# A minibinder for a SleB domain protein

The target is a cell wall hydrolase SleB domain-containing protein from Acetobacteraceae. Its binding site combines a strand near the N-terminus, the loop leading into it, and a neighboring patch of helices and loops.

Target sequence: MSASIEIPHSVNHVQARTLAPQEVFALTLWAEAGTRSVRAIEALACTIMNRVRRGDAGEAGRWGRGVAGVCRAPFQYSCWNPRHPRHLLVLAPPPGDPALAMCRRIATRAMAGLLHDATGGATHHHAEEELPRWAVARTPCAELGGFLFYTAEEVTLEKNK

Starting binder, 74 residues: GGRFQISFDPKKNANVVSIDTPDGLIIFDVELKPGPPPSALSDEDLLELAREPVKDDPELRRVAESLLERVRRQ

Predicted structure:
């Protein structure tokens, strides 16, 4: 620590580290999909990239801008919520976790534009065993690896119910 | 303005401050000395400590200063 910074008596030391956007993305995939199949993780990655592309095209107020901004947008991916049980885990993941290693490879390929979007442009997902309020009476556009996927248009479509 | 979050890691005995930047996430682990602290570190205290690691990056310095100004307002 520099002698020019006054350190409170209660502080032992301060350490800084960075997470590049690719790592933020990989950690988000890992927390959301864990040990699910490659197909499921790739589909999830495509939904995040679809949000990124829509932010670049003028919808950044909806889900944020850029990969890190989209992943860290409030209330979108719970692992970034400080009160969530997995929050500390994504800040300090176990070294050598094979599922995280796979998520890193998928994040790299997604950011390079190398993934085929099997979801048909989805921006929303949930595990098949869940039913979020926003998904009630909505038609998924894809089912991949235990996830159901929805376009933003379907989620916001007015329905006669 | 940028966003920040503060949490506590009991394994490290550290406040964990994360700051969103255009280039990703910066994380500061503010490790506390063993024993009861005299008082909890405030958001302002933690953001002041975060200024040193980013002092040589003008954009990150500007982000930290903007967050600090926001916390200081009533």
């Amino acid at each position: 620590m520099s002698a020019s910074i006054e350190i409170p008596h209660s502080v032992n030391h301060v350490q800084a580290r960075t997470l590049a956007p690719q790592e933020v993305f990989a950690l988000t995939l890992w927390a959301e999909a864990g040990t699910r199949s490659v197909r499921a993780i790739e589909a999830l990655a495509c939904t995040i990239m679809n949000r990124v592309r829509r932010g670049d095209a003028g919808e950044a107020g909806r889900w944020g801008r850029g990969v890190a901004g989209v992943c860290r947008a409030p209330f979108q991916y719970s692992c970034w919520n400080p009160r969530h049980p997995r929050h500390l885990l994504v800040l300090a993941p176990p070294p050598g976790d094979p599922a995280l290693a796979m998520c890193r490879r998928i994040a790299t390929r997604a950011m390079a534009g190398l993934l085929h979007d099997a979801t048909g442009g989805a921006t929303h997902h949930h595990a098949e065993e869940e039913l979020p309020r926003w998904a009630v009476a909505r038609t998924p556009c894809a089912e991949l690896g235990g996830f159901l996927f929805y376009t933003a248009e379907e989620v916001t479509l007015e329905k006669n119910k | 303005g940028g966003r920040f979050q503060i949490s506590f890691d009991p394994k490290k005995n550290a406040n964990v401050v994360s700051i969103d930047t255009p280039d990703g996430l910066i994380i500061f682990d503010v490790e506390l000395k063993p024993g009861p602290p005299p008082s909890a570190l405030s958001d302002e205290d933690l953001l002041e400590l975060a200024r040193e690691p980013v002092k040589d990056d003008p954009e990150l310095r500007r982000v930290a200063e903007s967050l600090l100004e926001r916390v200081r307002r009533q």

All structures here are predicted, and the binding outcomes are computed from them rather than measured.

The binder's third strand pairs with target residues N12 to L19, while its first two strands face the patch around target R72. Each round alters the parent sequence, meaning the best design so far.

## The paired strand and its surroundings

What does L25V do in the binder's third strand?

It is predicted to be neutral, so the parent sequence stays. Leucine rests against target L19, R72 and W80. The shorter valine keeps the R72 contact and the backbone hydrogen bond to L19, suggesting that leucine's extra reach is dispensable.

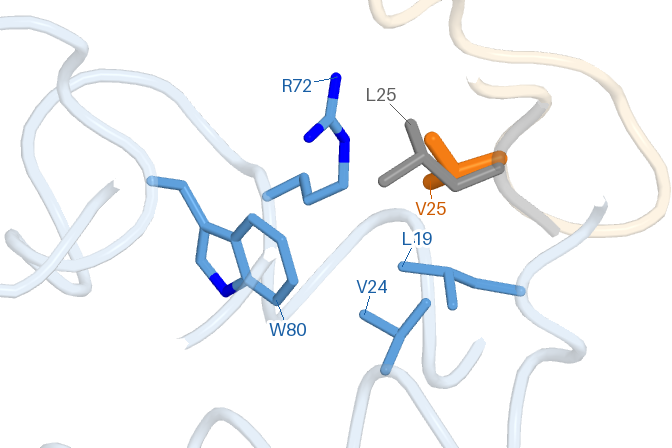
L25V with the old side chain in gray, the new one in orange, and target L19, V24, R72 and W80 in blue. Throughout, dashed lines are the polar contacts of just the one model drawn; the text goes by what most predictions agree on, which may be fewer bonds.

How does F28P fare, midway along that strand?

This change is predicted to destabilize the complex greatly and is dropped. Phenylalanine lies against target A16, whereas the proline variant cannot be placed reliably. Proline lacks an amide hydrogen and restricts the backbone, so it probably distorts the pairing strand.

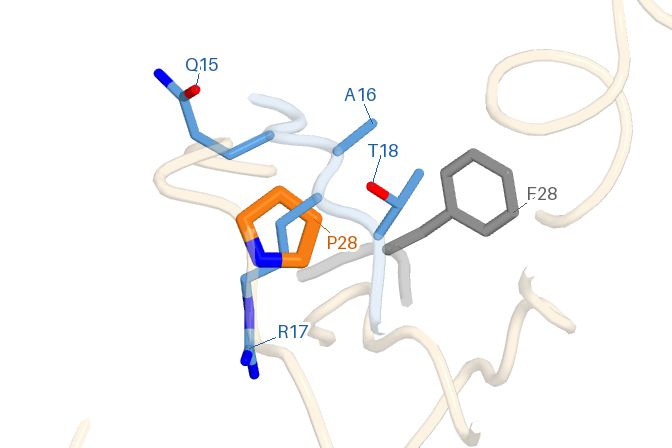
F28P laid onto the parent's pose, beside target Q15, A16, R17 and T18.

What follows from F8W in the binder's first strand?

The computed effect is neutral, and phenylalanine stays. Either ring only grazes target L88, so the larger one seems to have little to grip. Binder L32 gains a contact with target V11, without evident benefit.

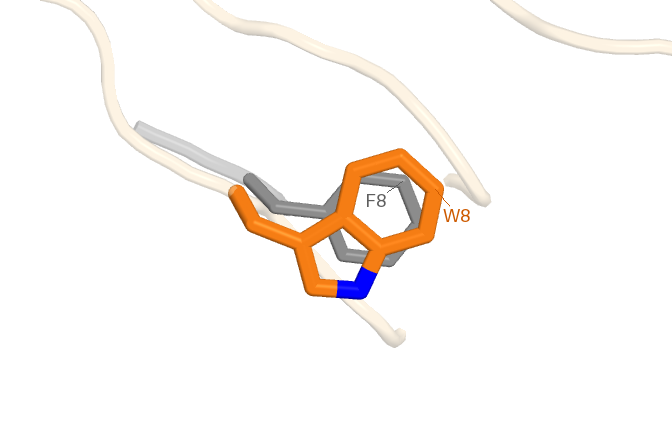
F8W, with no target residue close enough to be drawn.

What is the effect of P53A in the binder's first helix?

It is predicted to be beneficial and enters the parent sequence. Proline touches target A16, while alanine merely brushes V14, so the contacts do not explain the gain. Alanine may simply suit the helix better.

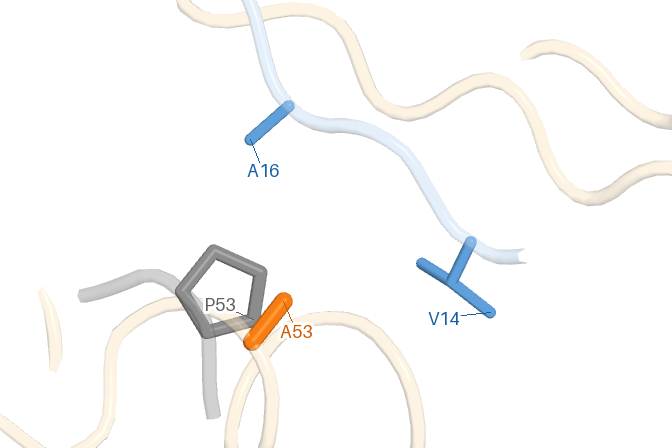
P53A near target V14 and A16.

How does the third strand respond to E31N?

Predicted binding is about the same, and the change is left out. Both residues form backbone hydrogen bonds with target N12 and H13. Asparagine gives up packing against N12 and adds a hydrogen bond to H13, so the shared backbone pairing may be what counts.

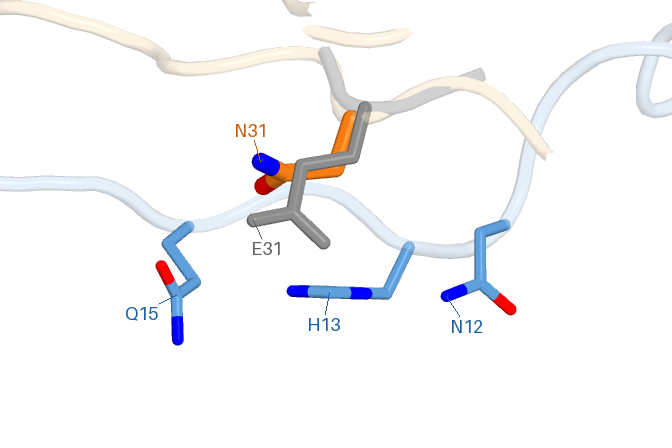
E31N opposite target N12, H13 and Q15.

What happens when D29E lengthens an acidic side chain on this strand?

The variant is expected to be a weaker binder, so aspartate stays. Both acids pair with the backbone of target Q15 and form a salt bridge with R17. Binder I26 loses its contact with target T18, and glutamate's added flexibility may carry a cost, but the cause is uncertain.

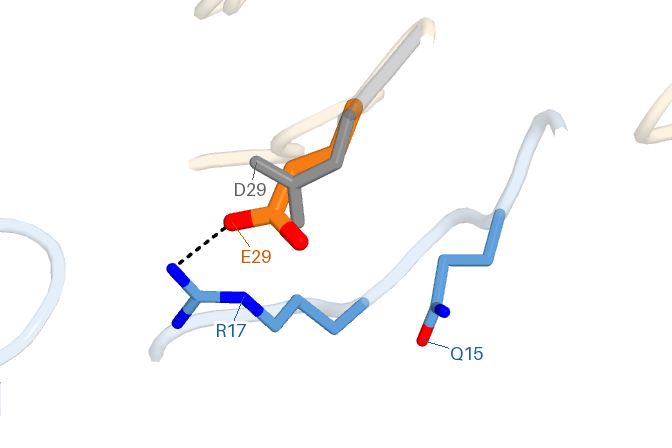
D29E opposite target Q15 and R17.

## The helical patch and the flanking loops

What does Q5S do in the binder's first strand?

It is computed to be neither favorable nor unfavorable and is not kept. Glutamine hydrogen-bonds to target R72 and the W80 backbone and touches P82. Serine retains only the P82 contact, so those hydrogen bonds appear to add little, perhaps because water competes for them.

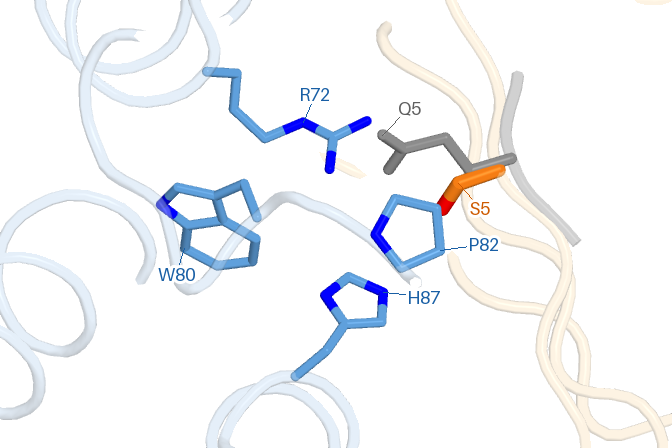
Q5S facing target R72, W80, P82 and H87.

How do Q5R and D29P fare together?

The pair is predicted to be strongly deleterious and is discarded. The binder shifts, and its R5 leaves the helical patch to skim target A3 and S4. Binder P29 loses the backbone bond to target Q15 and the salt bridge to R17, while binder R3 lets go of the target's R72 backbone. Proline interrupting the strand pairing is a plausible cause, though this round does not separate the changes.

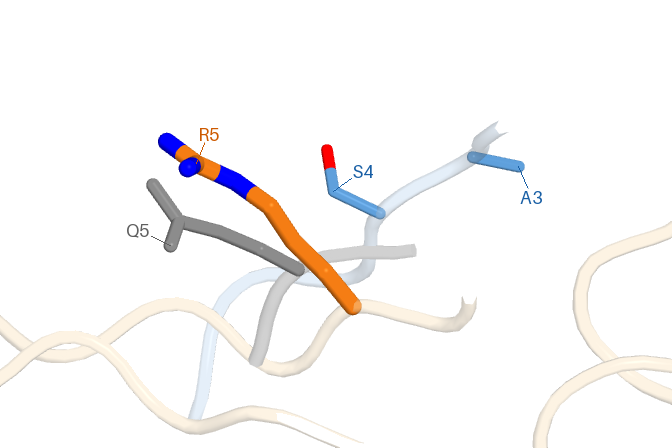
Q5R near target A3 and S4, with the parent laid onto the variant's pose.

What comes of I27V in the third strand?

The prediction is neutral, and isoleucine remains. Valine keeps the backbone bond to target R17 and still nestles against R17 and L19, but no longer reaches L91. Binder I26 also loses touch with target T18. A smaller branched, nonpolar side chain appears sufficient here.

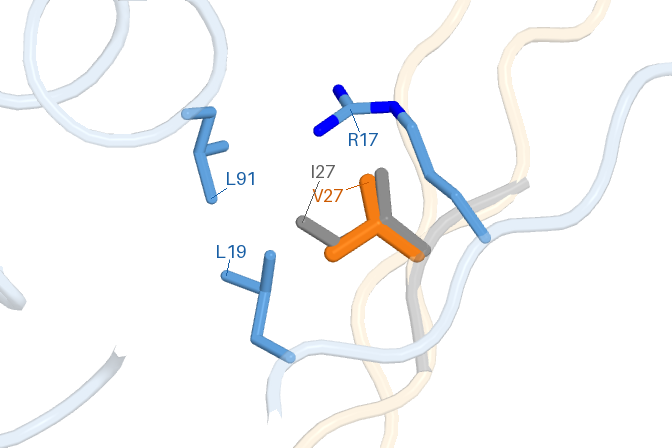
I27V among target R17, L19 and L91.

What results from combining Q5W with P38Q?

Together they are computed to be unfavorable, and neither is kept. Tryptophan lies against target R72, P82 and H87, trading glutamine's hydrogen bonds for one to H87. In the binder's loop, position 38 touches target S10 either way. The bulky ring or a looser loop could be responsible, but the contacts do not settle it.

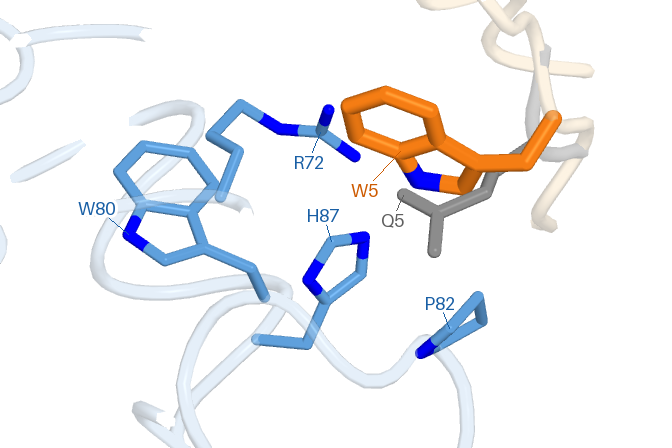
Q5W facing target R72, W80, P82 and H87.

How does P36V play out in that same binder loop?

It is predicted to stabilize the complex and joins the parent sequence. Proline has no lasting target contact, whereas valine settles against target S10. Binder P38 and L41 lose their contacts with target S10 and P8, respectively, suggesting that the loop rearranges once this proline is gone.

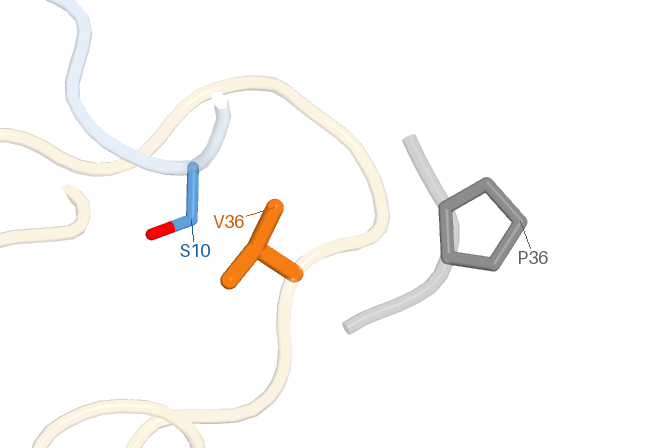
P36V beside target S10, with the parent laid onto the variant's pose.

What happens when I27Q puts a polar side chain in the third strand?

The variant is expected to be a far weaker binder and is set aside. Isoleucine fits among target R17, L19 and L91, but with glutamine no dependable binding arrangement emerges. Since valine is tolerated, the likely problem is placing an amide in a largely nonpolar space.

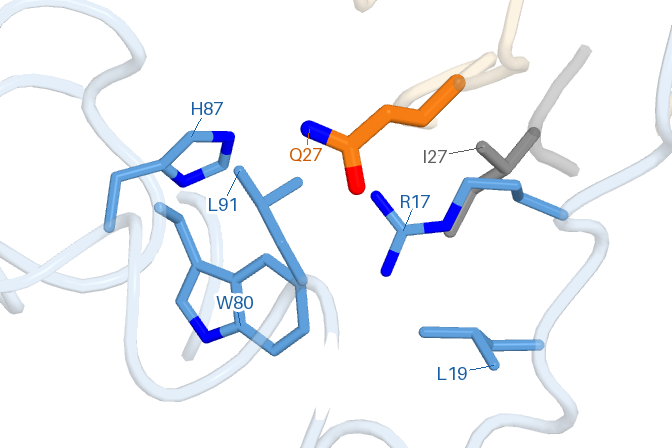
I27Q with target R17, L19, W80, H87 and L91.

What do S18E and F28V do together in the second and third strands?

They are predicted to be beneficial, and both enter the parent sequence. In the parent, serine hardly reaches target R72. Glutamate forms a salt bridge with it, hydrogen-bonds to H87 and leans on L91. Valine, well suited to strands, preserves phenylalanine's contact with target A16.

Binder D20 also gains packing against R72, while binder Q5 loses its hydrogen bond to R72 and binder D29 its salt bridge to target R17. The new charge pairing is an appealing explanation, but neither change is tested alone.

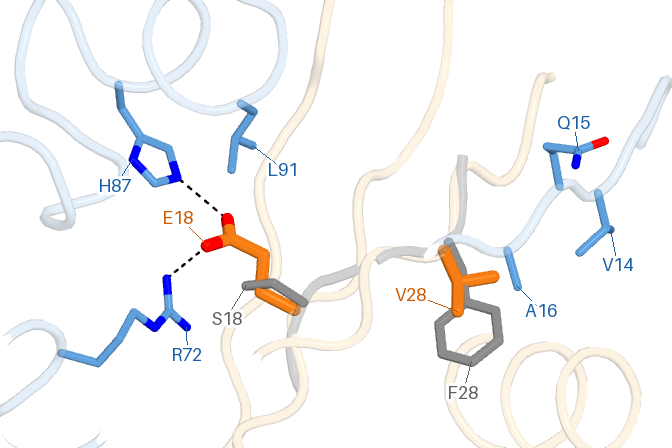
S18E and F28V with target V14, Q15, A16, R72, H87 and L91.

## The rim of the interface

What does removing a charge with D23N do to the binder?

Predicted stability is essentially unchanged, so aspartate stays. Both loop residues sit at the fringe of target L19, A20 and P21, which offer no charged partner to lose.

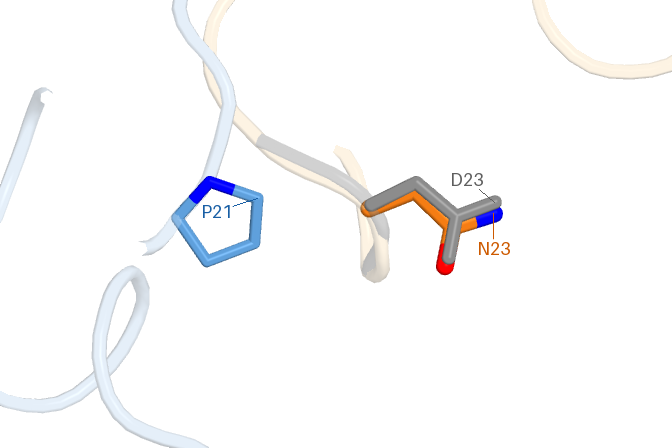
D23N near target P21.

How does I26V fare in the third strand?

It is predicted to be neutral and is not adopted. Isoleucine grazes target R17, and valine grazes R17 and T18, while binder L25 picks up a contact with target W80. Both side chains favor strands, which may be all this position needs.

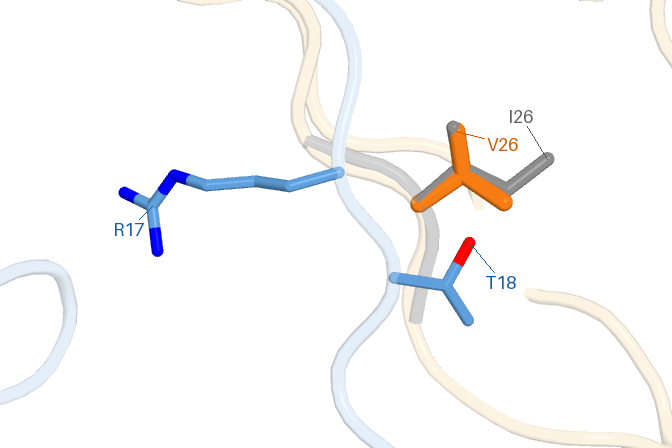
I26V beside target R17 and T18.

What is the combined effect of R3L and D23L?

They are predicted to destabilize the complex and are dropped. Binder R3 hydrogen-bonds to the backbone of target R72 and rests on P74, despite the nearby like charge. Leucine there makes no lasting contact, and binder L23 only skims target A20 and P21.

Binder I27 loses target L91, and new contacts from binder L41 and D45 around target P8 do not compensate. Losing the arginine may be the main cost, though the changes are not separated.

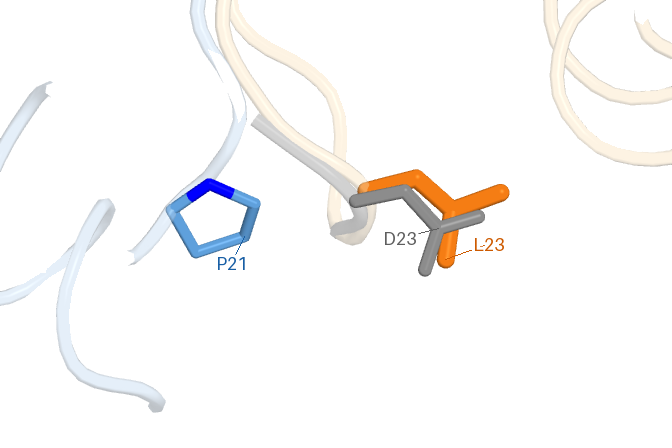
D23L near target P21.

What does V36Q do in the binder's loop?

The variant is expected to bind about as well as the parent sequence, which keeps valine. Glutamine also lies against target S10, and binder L41 gains contacts with target P8 and V11. The earlier gain at position 36 may therefore reflect replacing proline more than adding a nonpolar group.

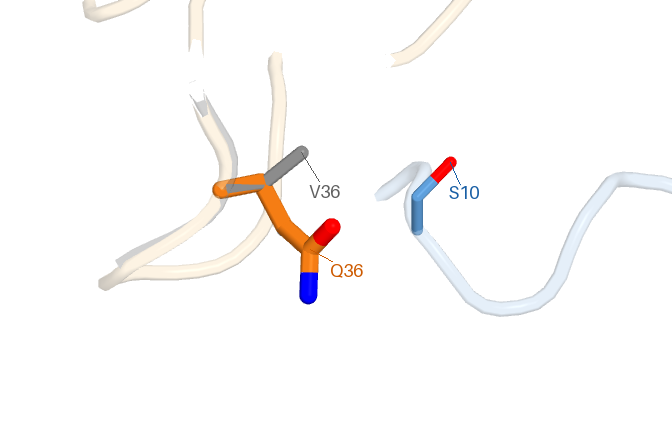
V36Q beside target S10.

## The whole interface

The best design carries P53A, P36V, S18E and F28V. It is expected to be a far stronger binder than the start, and its interface is modelled with confidence.

Final sequence: GGRFQISFDPKKNANVVEIDTPDGLIIVDVELKPGVPPSALSDEDLLELAREAVKDDPELRRVAESLLERVRRQ

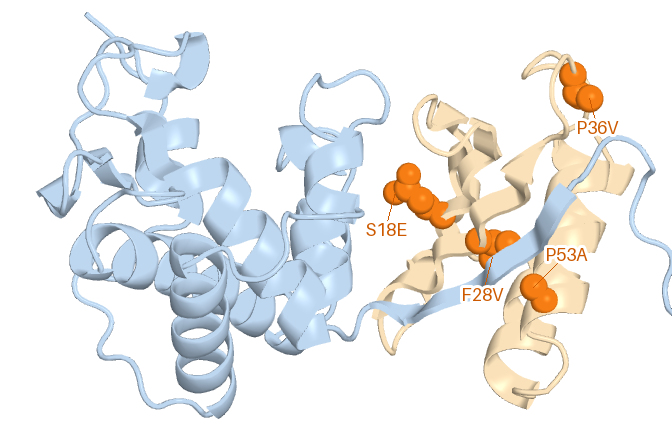
The final complex, with the target in pale blue, the binder in pale orange, and side chains that differ from the start as orange spheres.

The predictions favor an unbroken binder strand whose positions 25, 27, 29 and 31 pair with the target backbone from L19 to N12, with binder K33 extending the contact to target H9 and S10. Position 27 suits a branched, nonpolar side chain, position 28 accepts valine or phenylalanine, and position 29 prefers aspartate to glutamate.

Around target R72, the favored design places acids at binder positions 18 and 20 and keeps arginine at 3. Alanine is preferred to proline at 53, and either valine or glutamine serves at 36. Positions 5, 8, 23, 25, 26 and 31 tolerate the modest changes tried singly.

The predictions argue against pairing tryptophan at 5 with glutamine at 38, and against leucines at both 3 and 23. Above all, they disfavor proline within the pairing strand and a polar side chain such as glutamine at 27.